Designing an antibody against the toxin of a toxin-antitoxin system

How does an antibody hold a surface where acidic side chains, greasy ones and exposed backbone lie close together? Polar groups that give up their water need new partners, while hydrocarbon needs a snug fit. This is the problem posed by a site made mostly of strands and loops on our target, the cytotoxic translational repressor of a toxin-antitoxin stability system.

The target sequence, which may be one domain of the protein, is: MNEVVYTRKAAKQLRRIQPVDSKAIRNECNKLTGMPNCSNVKALTNHEYQYRLRVGNFRVFFNFDGAICIVTIEEVKKRDERTY

The starting antibody has these heavy and light variable domains: VH: DVQLQESGPSLVKPSQTLSLTCSVTGDFFDFVTYSWIRKFPGNRLEYMGYVSSSGSTFYNPSLKSRISITRDTSKNQYYLDLNSVTTEDTATYYCANLPEGYWGQGTLVTVSA VL: DIVLTQSPATLSVTPGNSVSLSCRASQSIGRNLHWYQQKSHESPRLLIKAATTKISGIPSRFSGSGSGTDFTLSINSVETEDFGMYFCQQGLTQPVTFGGGTKLEIK

Computed backbone of the complex, before any changes:
């Protein structure tokens, strides 16, 4: 039973996102209370952050501290769609 | 801006209970877990435990029969009680929010007869 | 408990030179390793979390690397304000544990 917290950087990024998308992102992040057993999560290698959660056209980057039961939302970014 | 400040007595006698308060000001604390950590003479750090926003606790097994960590959410205060202290409990005590790296200034507690 | 072993215990360096500080875990902790700086009479300052995530406001000369059991904090072109104690901390497995520290001092 993890707590999900947002960095100031992530919170600022969420404020720039349309309210409907921001709400959807926060709702999906709340499911990270179930780490490490979560769907739509990918462990990252060679990356600044440990994990990524996909929410529609957005990617949520987060770190997980199991010893204190905390998920920290570090960044929220829109997927790059130029190459599709 | 989040600020943490420890307060309490600086001198405690052996066999007494060490009681400290962490006062938190700022915006981020409503959804975070707060930890107590101590630094002994000689720079050794020991994690003591946490209390979560829901009131769940963890105590280091080395301390669990002596330690209690509690929260008063209406005051944004977090409390450490360490029972039956000895001179080996002399240390600087910190409260911290570990994921964001906010630490209080620390308070030195000396246990002496 | 997971033991974190930091080396060297003391590292003497001339400002302007680069250094690497080592932290080794007694078992794999993935990327769950955090780096702190602590100067005399100050509280610990978080520099790097999750092996590589730099905290906002930390100078670019600091970087972290490693995974599993071997981790490195690198400081490019050490500045006089960088002298002090450096600690690693793991947060994967209860209880949270800290390394014994590396003292970075002027040569």
């Amino acid at each position: 039973m993890n707590e999900v917290v947002y960095t100031r950087k992530a919170a600022k990024q969420l404020r720039r996102i349309q309210p409907v998308d921001s709400k959807a992102i926060r709702n999906e992040c709340n499911k990270l209370t179930g780490m490490p057993n979560c769907s739509n999560v990918k462990a990252l290698t060679n990356h600044e952050y440990q994990y990524r959660l996909r929410v529609g056209n957005f990617r949520v980057f987060f770190n997980f501290d199991g010893a204190i039961c905390i998920v920290t939302i570090e960044e929220v970014k829109k997927r790059d769609e130029r190459t599709y | 801006d989040v600020q943490l400040q420890e307060s309490g007595p600086s001198l405690v006698k052996p066999s007494q209970t060490l009681s400290l308060t962490c006062s938190v000001t700022g915006d981020f604390f409503d959804f975070v877990t707060y930890s107590w950590i101590r630094k002994f003479p000689g720079n050794r750090l020991e994690y003591m435990g946490y209390v979560s926003s829901s009131g769940s606790t963890f105590y280091n097994p080395s301390l669990k029969s002596r330690i209690s960590i509690t929260r008063d959410t209406s005051k944004n205060q977090y409390y450490l009680d360490l029972n039956s202290v000895t001179t080996e409990d002399t240390a600087t005590y910190y409260c911290a929010n570990l994921p964001e790296g906010y630490w209080g200034q620390g308070t030195l507690v000396t246990v002496s007869a | 408990d997971i033991v974190l072993t930091q080396s060297p215990a003391t590292l003497s360096v001339t400002p302007g030179n680069s250094v690497s500080l080592s932290c080794r875990a007694s078992q794999s902790i993935g990327r769950n390793l955090h780096w702190y700086q602590q100067k005399s009479h100050e509280s610990p300052r978080l520099l790097i979390k999750a092996a590589t995530t730099k905290i906002s406001g930390i100078p670019s000369r600091f970087s972290g690397s490693g995974s599993g059991t071997d981790f490195t904090l690198s400081i490019n072109s050490v500045e006089t304000e960088d002298f002090g104690m450096y600690f690693c901390q793991q947060g994967l497995t209860q209880p949270v544990t800290f390394g014994g520290g590396t003292k970075l001092e002027i040569k």

Numbering runs sequentially along each chain, not by an antibody convention. Antibody residues are marked heavy or light, and CDRs are their recognition loops. All structures and binding effects here are computed rather than measured, so they may be mistaken. Each mutant is built on the best design so far and compared with it.

Mutant 1. What happens when heavy p.Ser52Asp in CDR-H2 joins light p.Ala50Gly in CDR-L2? Prediction: the mutant ranks far lower than the starting design, which stays. Heavy Ser52 grazes target Glu3, and light Ala50 rests against target Gln50, but the mutant yields no reliable model of the complex. Aspartate may repel the nearby glutamate, while glycine removes a methyl group and loosens the backbone. Either could be responsible.

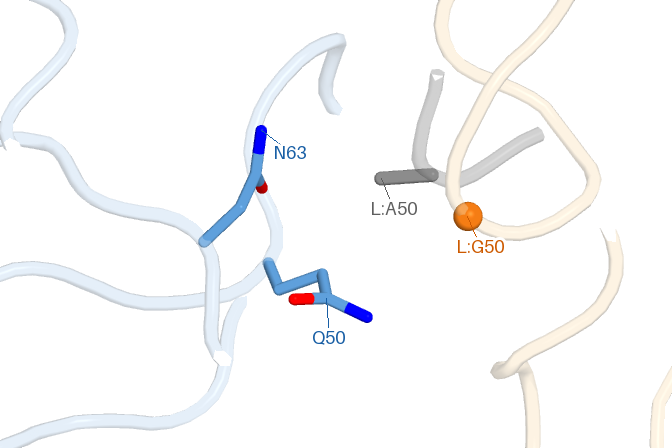
Light p.Ala50Gly near target Gln50 and Asn63, with the old side chain gray, the new one orange and target residues blue. Each close-up shows one of several predicted models, with close polar atoms joined by dashes; the description keeps to bonds found in a majority of the models.

Mutant 2. How does the design take heavy p.Tyr102Asn in CDR-H3 together with light p.Lys49Ile in the framework? Prediction: it scores far below the starting design, and both changes are dropped. Heavy Tyr102 only brushes target Arg8, whereas light Lys49 forms a salt bridge with target Glu74. Isoleucine cannot pair with a carboxylate, a plausible cost, though the lost aromatic ring may matter too. The new complex is too uncertain to inspect.

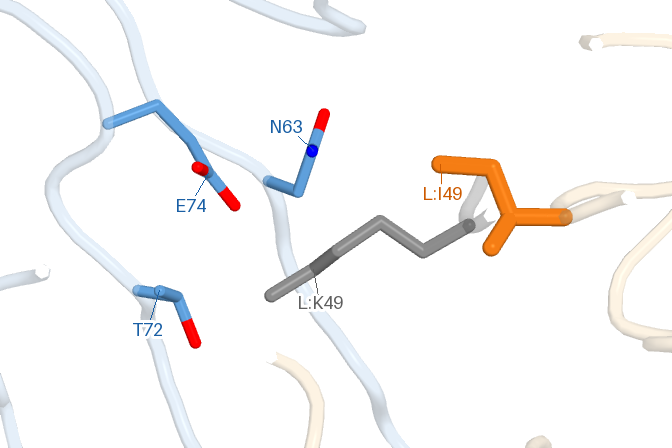
Light p.Lys49Ile with target Asn63, Thr72 and Glu74.

Mutant 3. What does heavy p.Phe31Arg do in CDR-H1? Prediction: the mutant ranks higher and becomes the best design so far. Both side chains lie at the fringe of the target strand holding Glu3, Val4 and Val5, so the contacts do not explain the gain. A positive, water-friendly residue may simply suit an edge near a glutamate better than an aromatic ring does.

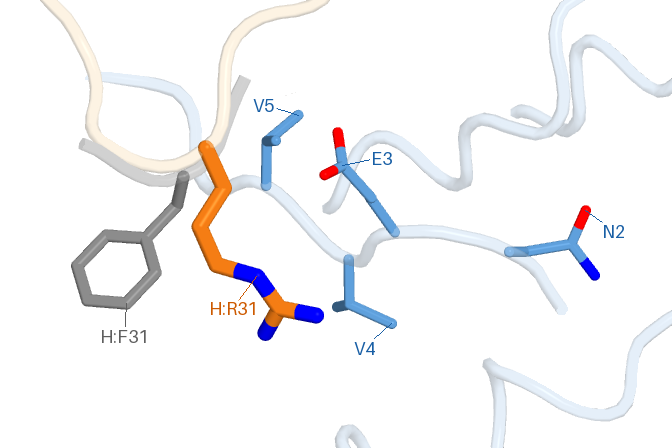
Heavy p.Phe31Arg beside target Asn2, Glu3, Val4 and Val5.

Mutant 4. What follows from heavy p.Tyr50Asn in CDR-H2? Prediction: the mutant ranks lower and is set aside. The tyrosine lies against target Ile68, which the shorter, polar asparagine scarcely reaches. A broad ring probably covers that hydrophobic side chain better. Elsewhere, target Arg8 trades its contact with heavy Phe29 for a salt bridge with heavy Asp1, evidently without making up the difference.

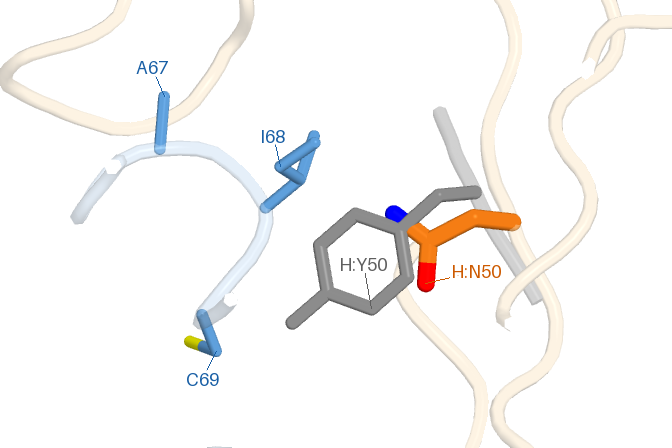
Heavy p.Tyr50Asn with target Ala67, Ile68 and Cys69.

Mutant 5. How does light p.Leu92Trp fare in CDR-L3? Prediction: it scores below the best design so far, so leucine stays. The backbone of light Leu92 hydrogen-bonds to the backbone of target Ala67. With tryptophan, that bond disappears and the residue only skims target Gly66 and Ala67. A side chain can apparently influence a bond it does not make itself, perhaps by altering how its loop sits.

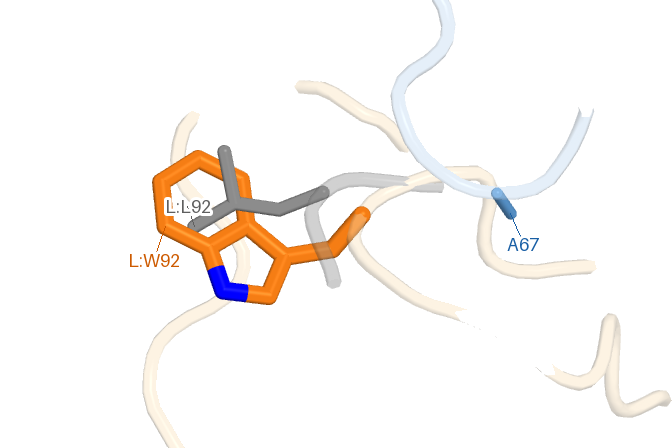
Light p.Leu92Trp next to target Ala67.

Mutant 6. What comes of pairing heavy p.Phe29Ile in CDR-H1 with light p.Thr52Ser in CDR-L2? Prediction: the mutant ranks about level, and neither change is kept. Heavy Phe29 leans on target Thr7 and Arg8. Isoleucine makes no lasting contact, but heavy Phe28 now meets Arg8 and may compensate. Light Thr52 is only in glancing contact with target His47 and Glu48, and serine still grazes His47, so little seems to be at stake there.

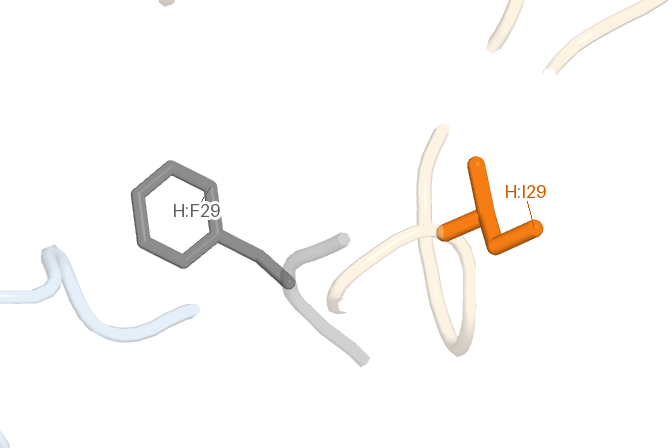
Heavy p.Phe29Ile, with the old binder overlaid on the new pose and no target residue near enough to draw.

Mutant 7. What if CDR-L3 takes both light p.Gly91Arg and light p.Gln94Ser? Prediction: the mutant ranks far higher and, with heavy Arg31 retained, becomes the best design so far. Light Gly91 offers only backbone hydrogen bonds, to target Gly66 and Ala67. Arginine preserves these while lying along target Asp65 and forming a salt bridge with it. Light Ser94 touches Ala67 as the glutamine did. Nearby, light Asn32 picks up a hydrogen bond to Asp65, and light Leu92 settles against target Phe64. The new charge pair is an attractive explanation, but neither change is tested alone.

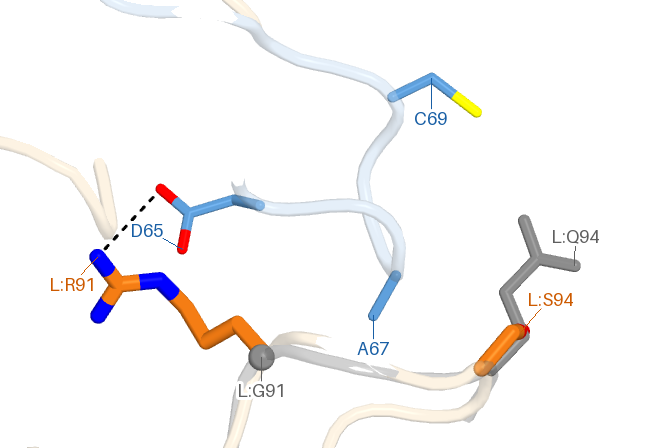
Light p.Gly91Arg and p.Gln94Ser with target Asp65, Ala67 and Cys69.

Mutant 8. In the same loop, what is the effect of light p.Val96Leu? Prediction: the mutant ranks far lower, and valine remains. Valine is barely within reach of target Ala67 and Ile68, while leucine presses on Ile68. Heavy Tyr47 and heavy Tyr50 also gain contacts with Ile68, and heavy Ser52 bonds to target Glu3. However, heavy Pro99 loses Ile68, and light Arg31 and light Asn32 lose hydrogen bonds to the backbone of target Tyr49 and Phe64, respectively. The longer side chain may nudge the target out of position, making the added contacts a poor trade.

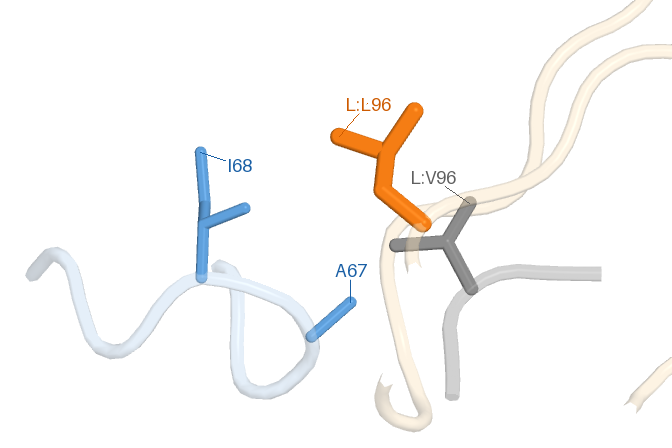
Light p.Val96Leu near target Ala67 and Ile68.

Mutant 9. Where does heavy p.Ser35Ala, in CDR-H1, leave the design? Prediction: far below the best design so far, so the change is discarded. Serine makes marginal contact with target Ile68, and alanine has no consistent contact. Heavy Ser53 even gains a backbone hydrogen bond to target Glu3, and heavy Phe58 meets target Cys69. These contacts do not account for so large a drop. The hydroxyl may help organize the antibody itself.

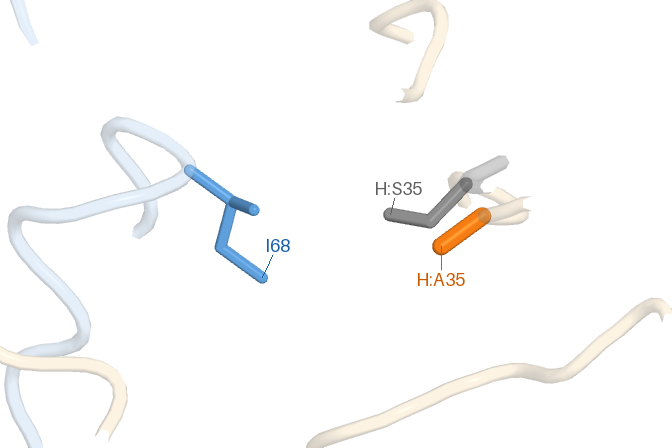
Heavy p.Ser35Ala with target Ile68.

Mutant 10. What does light p.Ser94Met bring to CDR-L3? Prediction: the mutant ranks lower, and serine is retained. Methionine sits against target Ala67, just as serine does and glutamine did earlier, so the contacts offer no clear cause. Its longer, greasier side chain finds no additional partner, which suggests that a compact residue is enough here.

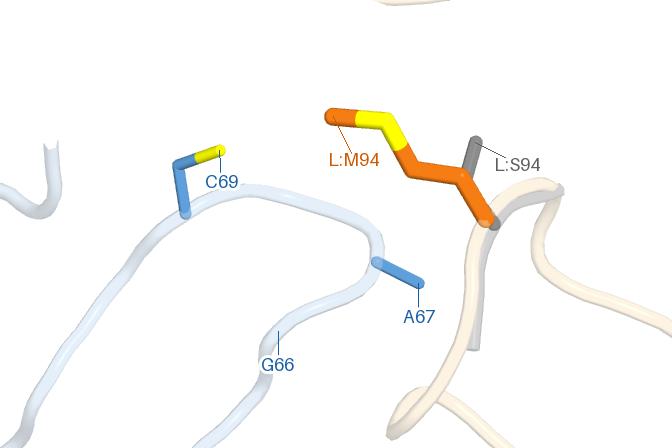
Light p.Ser94Met beside target Gly66, Ala67 and Cys69.

Mutant 11. How do heavy p.Thr33Val in CDR-H1 and light p.Leu92Asn in CDR-L3 perform together? Prediction: the pair scores below the best design so far and is not adopted. Heavy Thr33 contacts target Ile70, and the similarly shaped valine reaches Ile68 as well. Light Asn92, however, gives up leucine's contact with target Phe64 and its backbone bond to Ala67, and light Ser94 also slips off Ala67. Tryptophan lost the same bond, hinting that leucine's shape seats this loop well. The effect of the valine cannot be separated out.

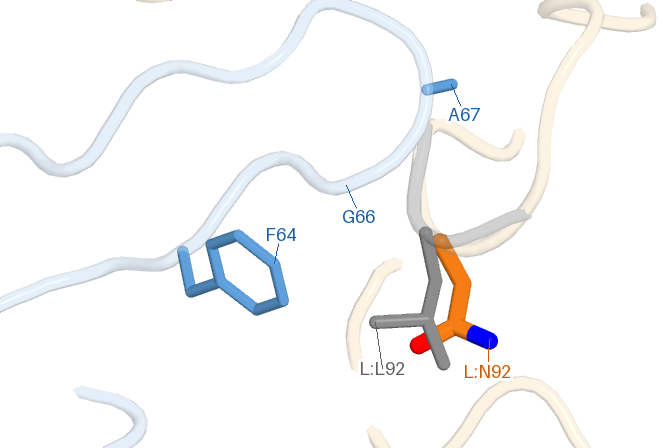
Light p.Leu92Asn with target Phe64, Gly66 and Ala67.

Mutant 12. What results from heavy p.Asp30Asn in CDR-H1? Prediction: the ranking is essentially unchanged, and aspartate stays. Neither residue keeps in touch with the target. Replacing a carboxylate with an amide removes a charge, but that probably matters little without a partner across the interface.

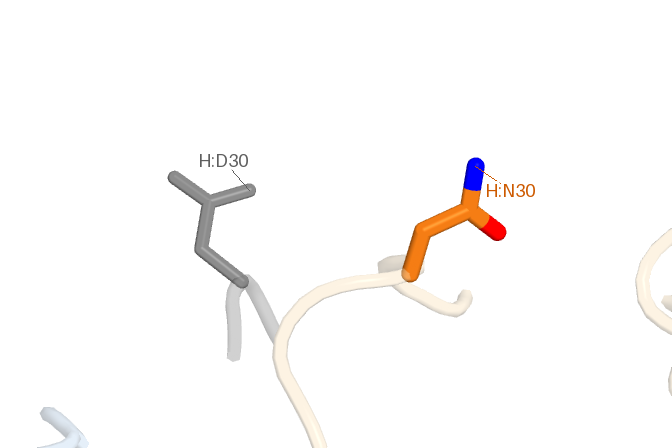
Heavy p.Asp30Asn, shown with the old binder superimposed on the new pose and no target residue close enough to include.

Mutant 13. And heavy p.Phe29Lys, one position earlier? Prediction: this mutant scores about the same as the best design so far, which stands. By this stage heavy Phe29 has no persistent target contact, and lysine establishes none. Together with the earlier isoleucine mutant, this suggests that the ring's former contact with target Thr7 and Arg8 is dispensable.

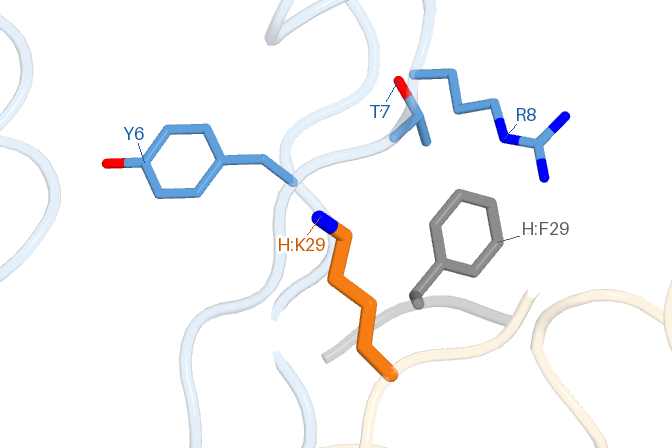
Heavy p.Phe29Lys near target Tyr6, Thr7 and Arg8.

Mutant 14. How does CDR-L3 respond to light p.Thr93Ile? Prediction: the mutant ranks neither clearly higher nor lower, so threonine is kept. Both residues merely brush target Ala67. Both also branch close to the backbone, so the loop may keep its shape whether the side chain is polar or hydrophobic.

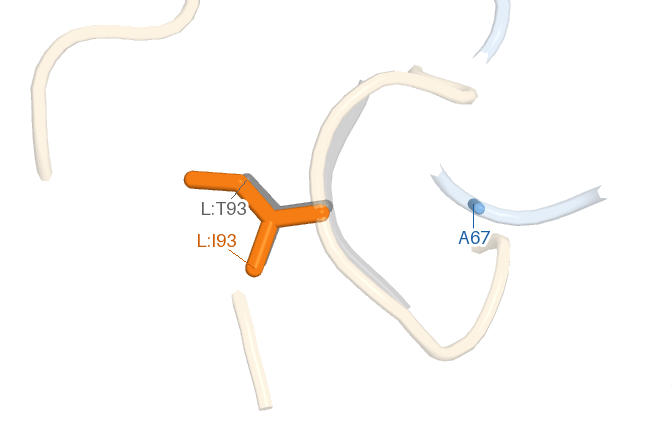
Light p.Thr93Ile alongside target Ala67.

Mutant 15. What happens with heavy p.Ser53Ala in CDR-H2 plus light p.Pro95Leu in CDR-L3? Prediction: the mutant scores far below the best design so far, and neither change carries forward. Heavy Ser53 hydrogen-bonds to target Glu3, and alanine lacks the hydroxyl for this. Light Pro95 hardly meets target Ala67, but its ring may hold CDR-L3 in shape. With no trustworthy placement of the mutant on the target, either loss could be the cause.

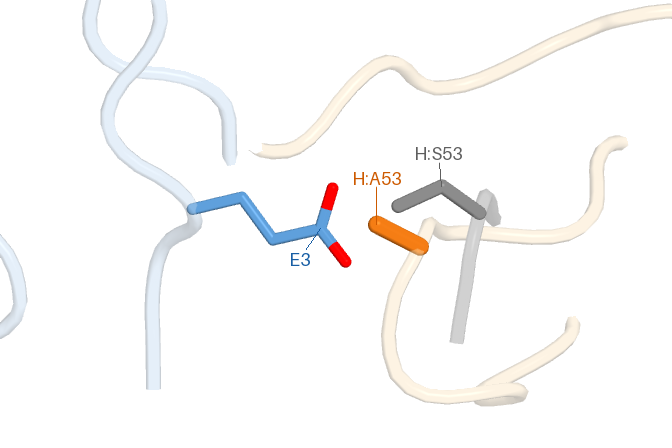
Heavy p.Ser53Ala with target Glu3.

Mutant 16. What is the outcome of heavy p.Leu98Glu in CDR-H3 combined with light p.Arg31Tyr in CDR-L1? Prediction: the mutant ranks far lower and is dropped. Heavy Leu98 lies just within reach of target Ile68, and light Arg31 hydrogen-bonds to the backbone of target His47 and Tyr49. Glutamate would put a charge near hydrophobic surface, while tyrosine cannot reproduce arginine's spread of hydrogen-bond donors. Both explanations remain conjecture, as the mutant gives no dependable arrangement of the complex.

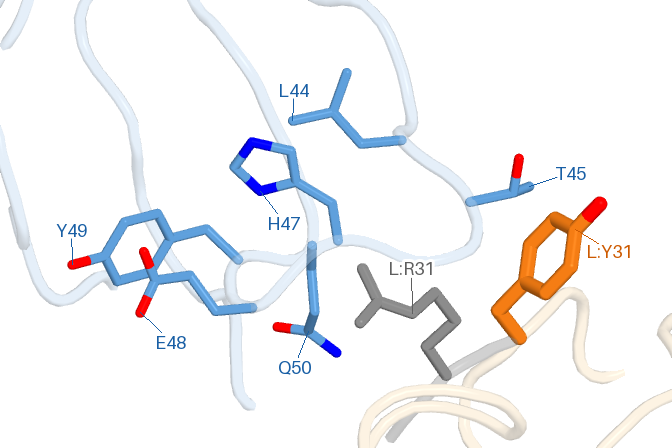
Light p.Arg31Tyr with the target segment including Leu44, His47, Glu48, Tyr49 and Gln50.

The best design overall is mutant 7, carrying heavy p.Phe31Arg, light p.Gly91Arg and light p.Gln94Ser. It ranks far higher than the start, and its interface is predicted with confidence. In this final model, heavy Arg31 also hydrogen-bonds to the backbone of target Val4, and heavy Asp27 forms a salt bridge with target Arg8.

Its sequence is: VH: DVQLQESGPSLVKPSQTLSLTCSVTGDFFDRVTYSWIRKFPGNRLEYMGYVSSSGSTFYNPSLKSRISITRDTSKNQYYLDLNSVTTEDTATYYCANLPEGYWGQGTLVTVSA VL: DIVLTQSPATLSVTPGNSVSLSCRASQSIGRNLHWYQQKSHESPRLLIKAATTKISGIPSRFSGSGSGTDFTLSINSVETEDFGMYFCQQRLTSPVTFGGGTKLEIK

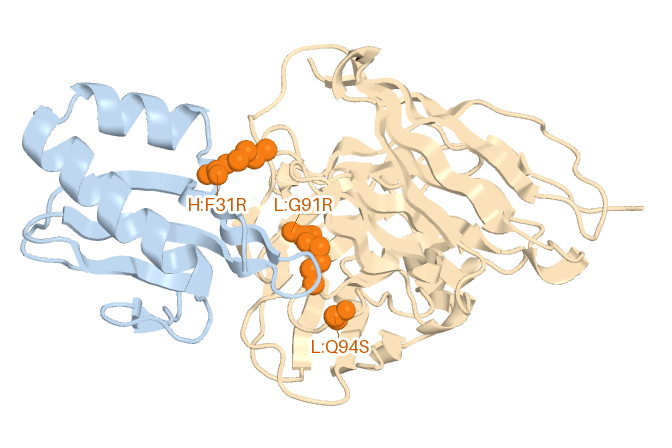
The whole final complex, with the target pale blue, the binder pale orange and side chains that differ from the start as orange spheres.

So what does this target want? The predictions favor a close fit to its stretch from Phe64 to Ile70. Light Arg91 supplies a positive charge for Asp65, light Asn32 adds hydrogen bonds, and light Arg91 and Leu92 pair with the target backbone. A medium-sized hydrophobic side chain suits light position 92, and compact ones suit light 94 and 96. Target Ile68 is covered by the rings of heavy Tyr50 and Pro99, and Ile70 by heavy Thr33.

Around this core, the predictions favor arginine at heavy 31 and serine at heavy 35. They also support keeping light Lys49 for target Glu74, the hydroxyl of heavy Ser53 for Glu3, and the donors of light Arg31 for the His47 to Tyr49 backbone, though these are only changed in paired mutants. Heavy 29 and 30 and light 93 appear tolerant. What the predictions discourage is crowding CDR-L3, stripping the aromatic cover from Ile68 and, less certainly, placing acidic residues beside Glu3 or Ile68.